# Interface changes in a nanobody against a Chloroflexota protein

The target is the pyridoxamine 5'-phosphate oxidase N-terminal domain-containing protein from a Chloroflexota bacterium.

Target sequence: MTPEERESFLREHRLAVVGVERKHAPPQLSPVYYVMDGDDLLISTTATRAKAKVIRHDARVSVCVLGEQEPFPYLTVYGRGRIEVDGAVDVMMRIGEAMTGNPLPESMRPAIEERAKAEQRVVLRVTPESFFP

Starting nanobody (VHH), numbered sequentially along the chain: QVQLQESGGGLVQSGGSLRLSCAASRNDAIFLIMGWYRQAPGNQRELVASISLTGLINYVDSVKGRFTISRDIAENTVYLQMNSLNPEDTAVYYCKGLAIDGPAMIFYWGKGTQVTVSS

Folding the sequences together gives this model.
């Protein structure tokens, strides 16, 4: 896969599986939706979820971005994750756009802000270091 | 280990309808993609329709407008409503799913259900 094909694949898809390392167990896998910010992947999660806790101890993250049409091509991004306490509302709005195909109305922002506070939403930013294939 | 079980196949006259169902044996695997494939005698197995966790749906051209795929995420079940059936739709229909099952991502196949469309 060329770098250009890789960039297009990341922009064209929204479904991924995040793997985080665990010290004494197999990696934890979970389905996520993501959006791109430059070269980084942004994922909305909660501060209390296991992914956020594990990343504080081991920043290595794998993100397997999945094509949703046969033959289900994939691109695994190997990188480092960090938790950002700001920006969750914007990421939630952009993920909503990815899920519905249209920008969410700004009138929904106050409700999303309230939900983000209630759920202690944060952003998992993944900076790519390498890829497979 | 997850098993996929198809039901709803059978014999139907041309122009008729059938509804296929496929259920997973467990609800604790997370299915990222589920779909229907078919294999007529002497042919390769081909995609009919798929639906992803995001709700993205794909159909092979020959079934567009006649078949509808849907899923119940909570029950790990996928459905295929088949309308305006014709003899060329005769095949064994297989359910397929891509799932997170513990620490692994695995494709699962059902055993298949026969659909026969008579003239």
């Amino acid at each position: 896969m060329t770098p250009e094909e890789r960039e297009s694949f990341l922009r064209e898809h929204r479904l991924a599986v995040v793997g985080v390392e665990r010290k004494h167990a197999p990696p934890q896998l979970s389905p996520v939706y993501y959006v791109m910010d430059g070269d980084d992947l942004l994922i909305s999660t909660t501060a209390t979820r296991a992914k956020a806790k594990v990343i504080r101890h081991d920043a290595r993250v794998s993100v397997c971005v999945l094509g949703e049409q046969e033959p289900f091509p994939y691109l695994t991004v190997y990188g480092r994750g960090r938790i950002e306490v700001d920006g969750a509302v914007d990421v939630m709005m952009r993920i909503g756009e990815a899920m519905t195909g249209n920008p969410l109305p700004e009138s929904m922002r106050p409700a999303i802000e309230e939900r983000a506070k209630a759920e202690q939403r944060v952003v998992l930013r993944v900076t790519p270091e390498s890829f497979f294939p | 280990q997850v098993q996929l079980q198809e039901s709803g196949g059978g014999l139907v006259q041309s122009g008729g309808s059938l509804r296929l169902s496929c259920a997973a044996s467990r609800n604790d695997a997370i299915f990222l993609i589920m779909g229907w494939y078919r294999q007529a005698p002497g042919n390769q197995r081909e995609l009919v329709a798929s639906i992803s966790l995001t709700g993205l749906i794909n159909y092979v051209d020959s079934v567009k407008g006649r078949f509808t795929i849907s899923r119940d995420i909570a029950e790990n079940t996928v459905y295929l409503q088949m309308n305006s059936l014709n003899p060329e739709d005769t095949a064994v229909y297989y359910c397929k799913g891509l799932a997170i099952d513990g620490p692994a991502m695995i494709f699962y196949w059902g055993k298949g259900t026969q659909v026969t469309v008579s003239s």

All structures and binding outcomes here are computed predictions, with no affinity measurements behind them.

## CDR2 and the neighbouring hydrophobic contacts

Design 1 carries N58L in CDR2 and is predicted to bind far more weakly than the starting nanobody, which remains the running best. Binder N58 lies against Q69 in a target loop and hydrogen-bonds to it, whereas the variant has no reliable bound model. Leucine is similar in size but nonpolar, and probably suits this polar loop poorly.

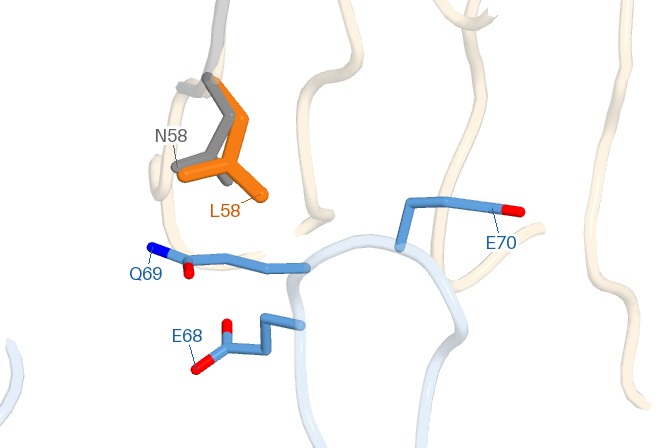
N58L overlaid on the earlier pose, with the old side chain gray, the new one orange, and target E68, Q69 and E70 blue. The close-ups each come from a single predicted structure, whose polar contacts are dashed; the discussion ignores those that don't recur across predictions.

When L56F in CDR2 and L98Q and I100V in CDR3 enter the binder in design 2, predicted affinity falls sharply. Beforehand, binder L56 meets target E68, L98 meets target L66, and I100 spans target V17, L29, S30 and P31. The variant cannot be placed with confidence. A polar glutamine and a shorter valine may cover the hydrophobic strands less well, although no change is tested alone.

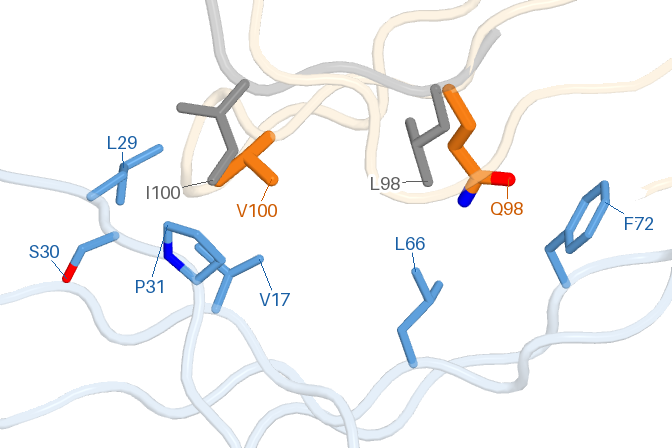
I100V and L98Q overlaid on the earlier pose, near target V17, L29, P31 and L66.

In design 3, I30R and L32I in CDR1 with F107L in CDR3 are predicted to weaken binding greatly. Binder I30 originally rests on target P31, L32 on target V17 and L66, and F107 on target F72; the new contacts are uncertain. Added charge or altered shape could each disturb this nonpolar packing.

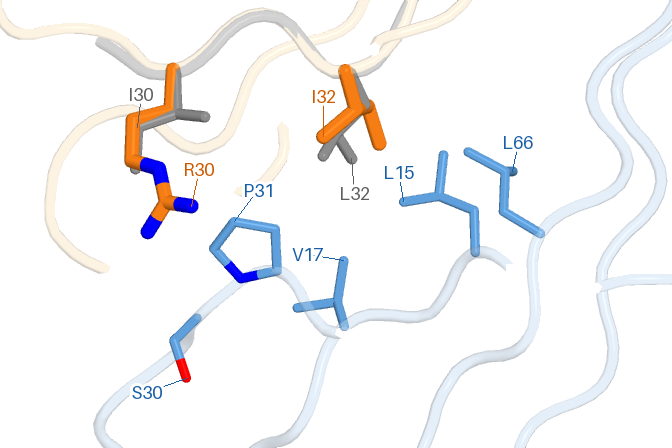
L32I and I30R superimposed on the earlier pose, near target V17, P31 and L66.

Design 4, the N58S variant, is modelled to engage the target more strongly than the running best, and replaces it. Serine keeps the hydrogen bond to target Q69 but gives up asparagine's packing there, while binder L56 gains contact with Q69. Taken with the leucine result, this suggests that a small polar group fits here and lets its neighbour approach the loop.

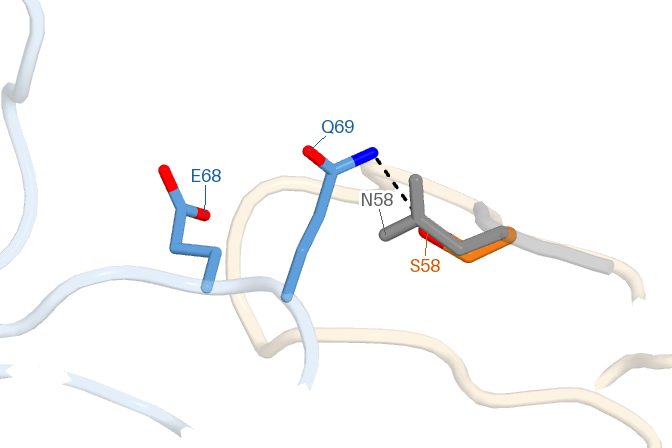
N58S beside target E68 and Q69.

## CDR1 and CDR3 over the target strands

Design 5, with G102W in CDR3, is expected to bind much more weakly than the running best. Binder G102 only grazes target L29, and no dependable complex emerges with tryptophan. The ring may lack room, or CDR3 may need a backbone shape that glycine adopts more easily.

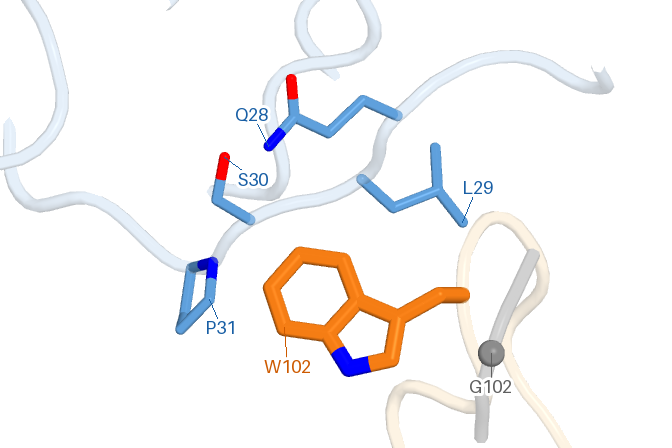
G102W overlaid on the earlier pose, beside target Q28, L29, S30 and P31.

With L32F in CDR1, the computed affinity of design 6 drops steeply. Binder L32 sits against target V17 and L66, while the variant's position is unresolved. Both side chains are hydrophobic, so the likely difficulty is fitting a larger, rigid ring against these strands.

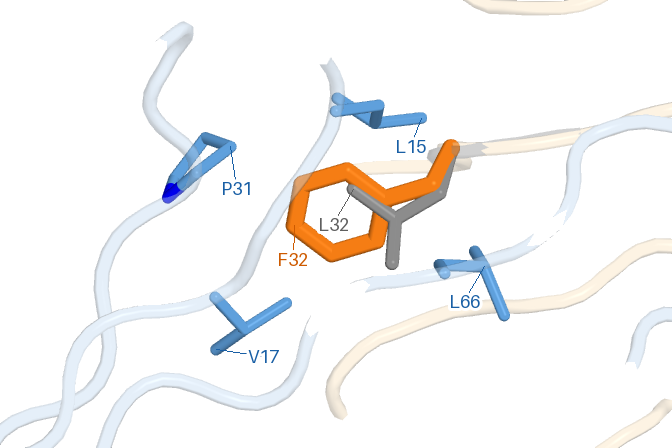
L32F superimposed on the earlier pose, among target L15, V17, P31 and L66.

Pairing L32F with I33V in design 7 is predicted to weaken binding severely. In the running best, binder I33 reaches target L66, E68 and F72, beside the strand contacts of binder L32. No trustworthy arrangement is found for the variant, so shortening the neighbour does not appear to accommodate the phenylalanine.

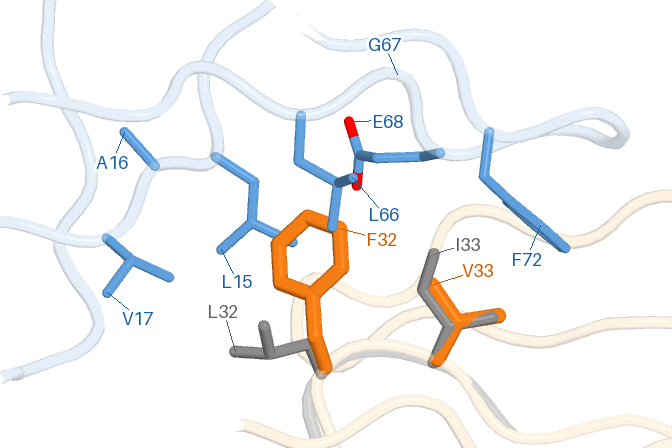
L32F and I33V overlaid on the earlier pose, near target V17, L66, E68 and F72.

Design 8, carrying M105I in CDR3, is modelled to engage the target about as strongly as the running best. Methionine and isoleucine both contact target V17, suggesting that this spot accepts more than one aliphatic shape. The change is not carried forward.

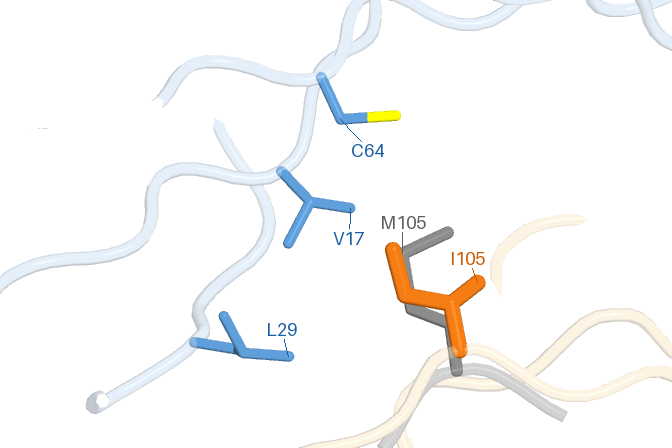
M105I beside target V17, L29 and C64.

## Around target E68 and F72

Design 9 combines S50K in CDR2 with F107V in CDR3 and is predicted to bind far more weakly than the running best. Binder S50 only brushes target E68, and F107 lies against target F72. Lysine could in principle pair with the glutamate, but there is no reliable model to support this. Crowding by lysine and loss of the aromatic ring are both plausible causes.

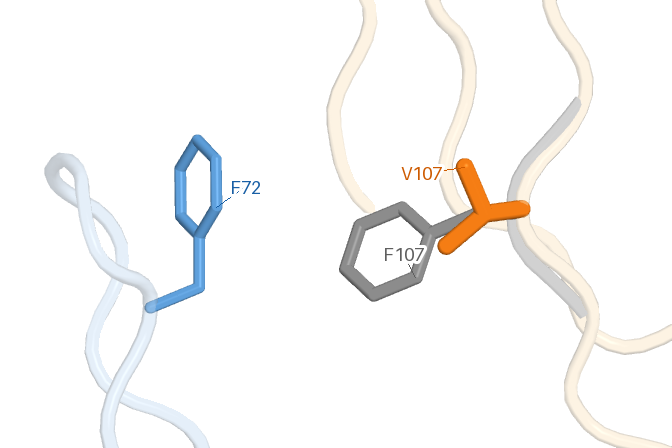
F107V overlaid on the earlier pose, beside target F72.

When T54S and L56F in CDR2 and A104S in CDR3 are introduced, predicted affinity rises, and design 10 becomes the running best. Binder S54 retains threonine's hydrogen bond to target E68 and contact with target Y33, and also reaches target R14. Binder F56 covers target E68 and Q69 as leucine does, while position 104 stays at the fringe of target L29.

Elsewhere, binder I33 loses contact with target E68, and binder S58 loses its hydrogen bond to target Q69, so that bond seems dispensable. A smaller hydroxyl side chain and a broader ring may seat CDR2 better, but the gain cannot be assigned to one change.

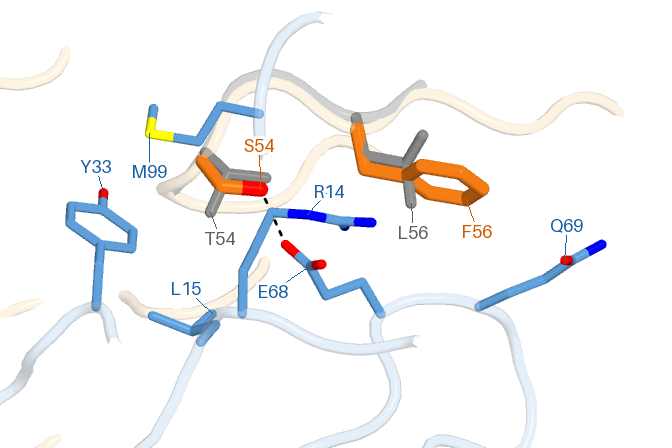
T54S and L56F with target R14, Y33, E68 and Q69.

## CDR3 near target L29

In design 11, I100W is predicted to weaken binding greatly. Binder I100 fits against target V17, L29, S30 and P31, whereas tryptophan leaves the binding mode uncertain. Its bulk probably exceeds the space available over these strands.

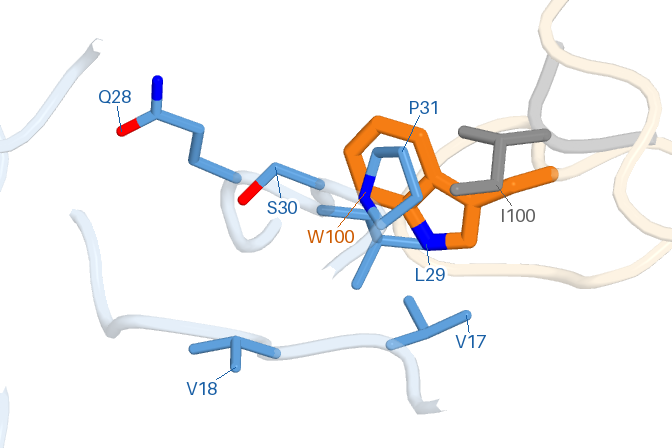
I100W superimposed on the earlier pose, near target V17, L29, S30 and P31.

Design 12, the G102Y variant, is expected to engage the target much less strongly than the running best. Glycine makes only glancing contact with target L29, and tyrosine's contacts cannot be trusted. With tryptophan faring similarly, sparse contact here seems not to imply room for an aromatic ring.

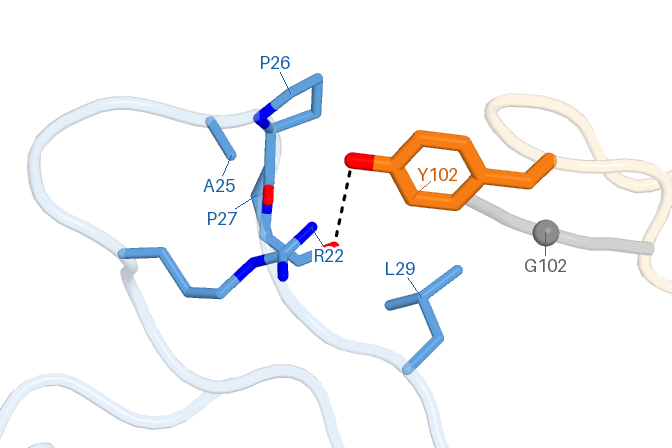
G102Y with target R22, P26, P27 and L29.

## The target loop and its adjoining strands

Design 13, with S50G and S58D in CDR2, is predicted to bind far more weakly than the running best. Binder S50 lightly touches target E68 and F72, and S58 skims target Q69; the variant gives no convincing complex. These faint contacts do not explain the loss. Aspartate might be repelled by target E68 and E70, or glycine might loosen the binder's backbone.

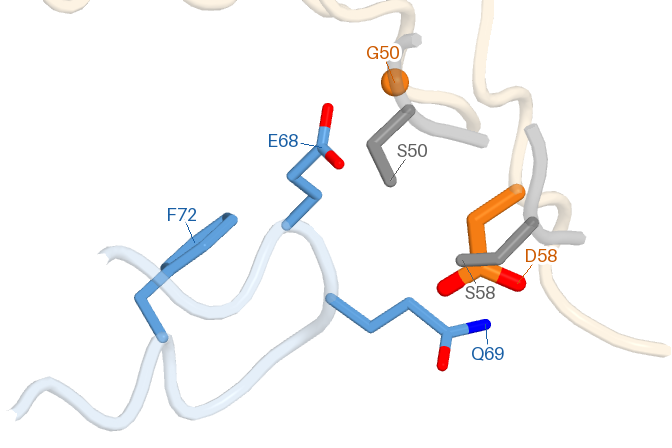
S58D and S50G with target E68, Q69 and F72.

When design 14 introduces L32V and I33D in CDR1 and L53F in CDR2, computed affinity falls sharply. In the running best, binder L32 contacts target L15, V17 and L66, and I33 contacts target L66 and F72. Binder L53 meets target L15 and P31 and forms a backbone hydrogen bond to target Y33. The variant cannot be positioned reliably. Placing a charge against hydrophobic residues is probably costly, though either size change may contribute.

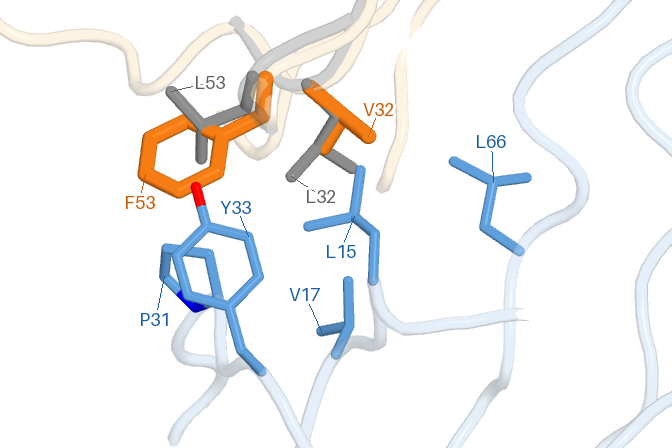
L53F and L32V overlaid on the earlier pose, near target L15, V17, P31, Y33 and L66.

In design 15, I106R and F107W in CDR3 are predicted to strengthen binding, and both are kept. Binder F107 has no persistent target contact in design 10, whereas W107 rests on target F72, plausibly because its larger ring reaches farther. Binder I33 meanwhile loses contact with target L66. Neither residue at binder position 106 holds a stable target contact, but an indirect contribution from arginine cannot be excluded.

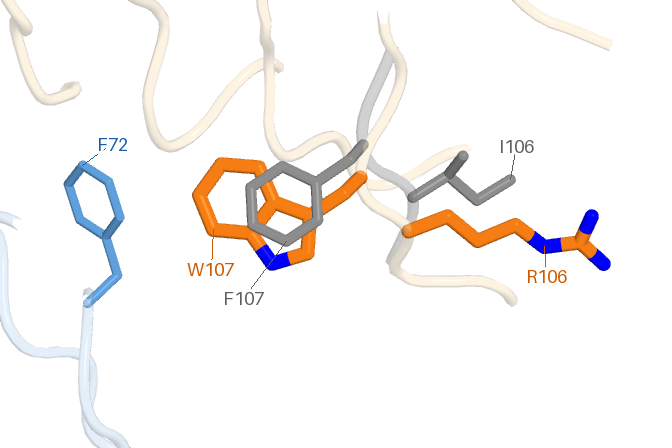
F107W and I106R, shown with target F72.

## The whole interface

Design 15 is the best overall, carrying T54S, L56F, N58S, A104S, I106R and F107W. It has a confidently modelled interface and is predicted to bind far better than the starting nanobody.

Final sequence: QVQLQESGGGLVQSGGSLRLSCAASRNDAIFLIMGWYRQAPGNQRELVASISLSGFISYVDSVKGRFTISRDIAENTVYLQMNSLNPEDTAVYYCKGLAIDGPSMRWYWGKGTQVTVSS

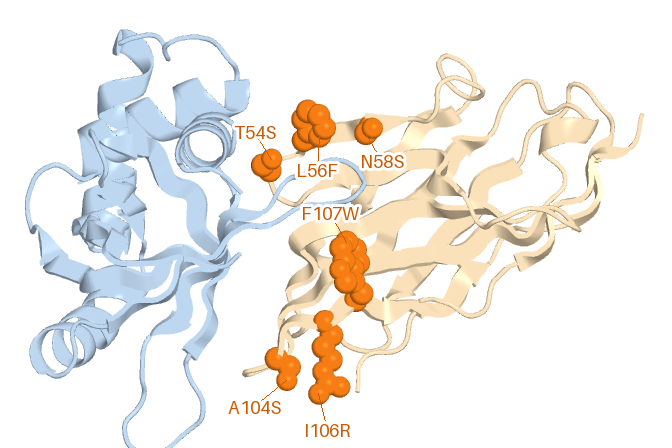
The final complex, with the target pale blue, the binder pale orange, and side chains that differ from the start as orange spheres.

Over the target strands, the predictions favor medium-sized aliphatic side chains. Binder I30, L32, L53, L98, I100 and M105 together cover target L15, V17, P31 and L66, with isoleucine also accepted at 105. Binder P103 meets target P26, while binder I33, S50 and the large aromatic W107 gather around target F72.

Along the target's polar loop, the predictions favor neutral hydrogen-bonding groups: binder S52 and S54 for target E68, and framework Y37 for target E70, which binder L47 also contacts. An aromatic ring at binder position 56 fits over target E68 and Q69, with a small polar serine preferred at binder position 58.

The predictions disfavor aromatic bulk at binder positions 32, 100 and 102, and leucine at 58. Charges at 30, 33, 50 or 58, glutamine at 98 and smaller aliphatic residues at 107 also warrant caution, although each appears only alongside other changes.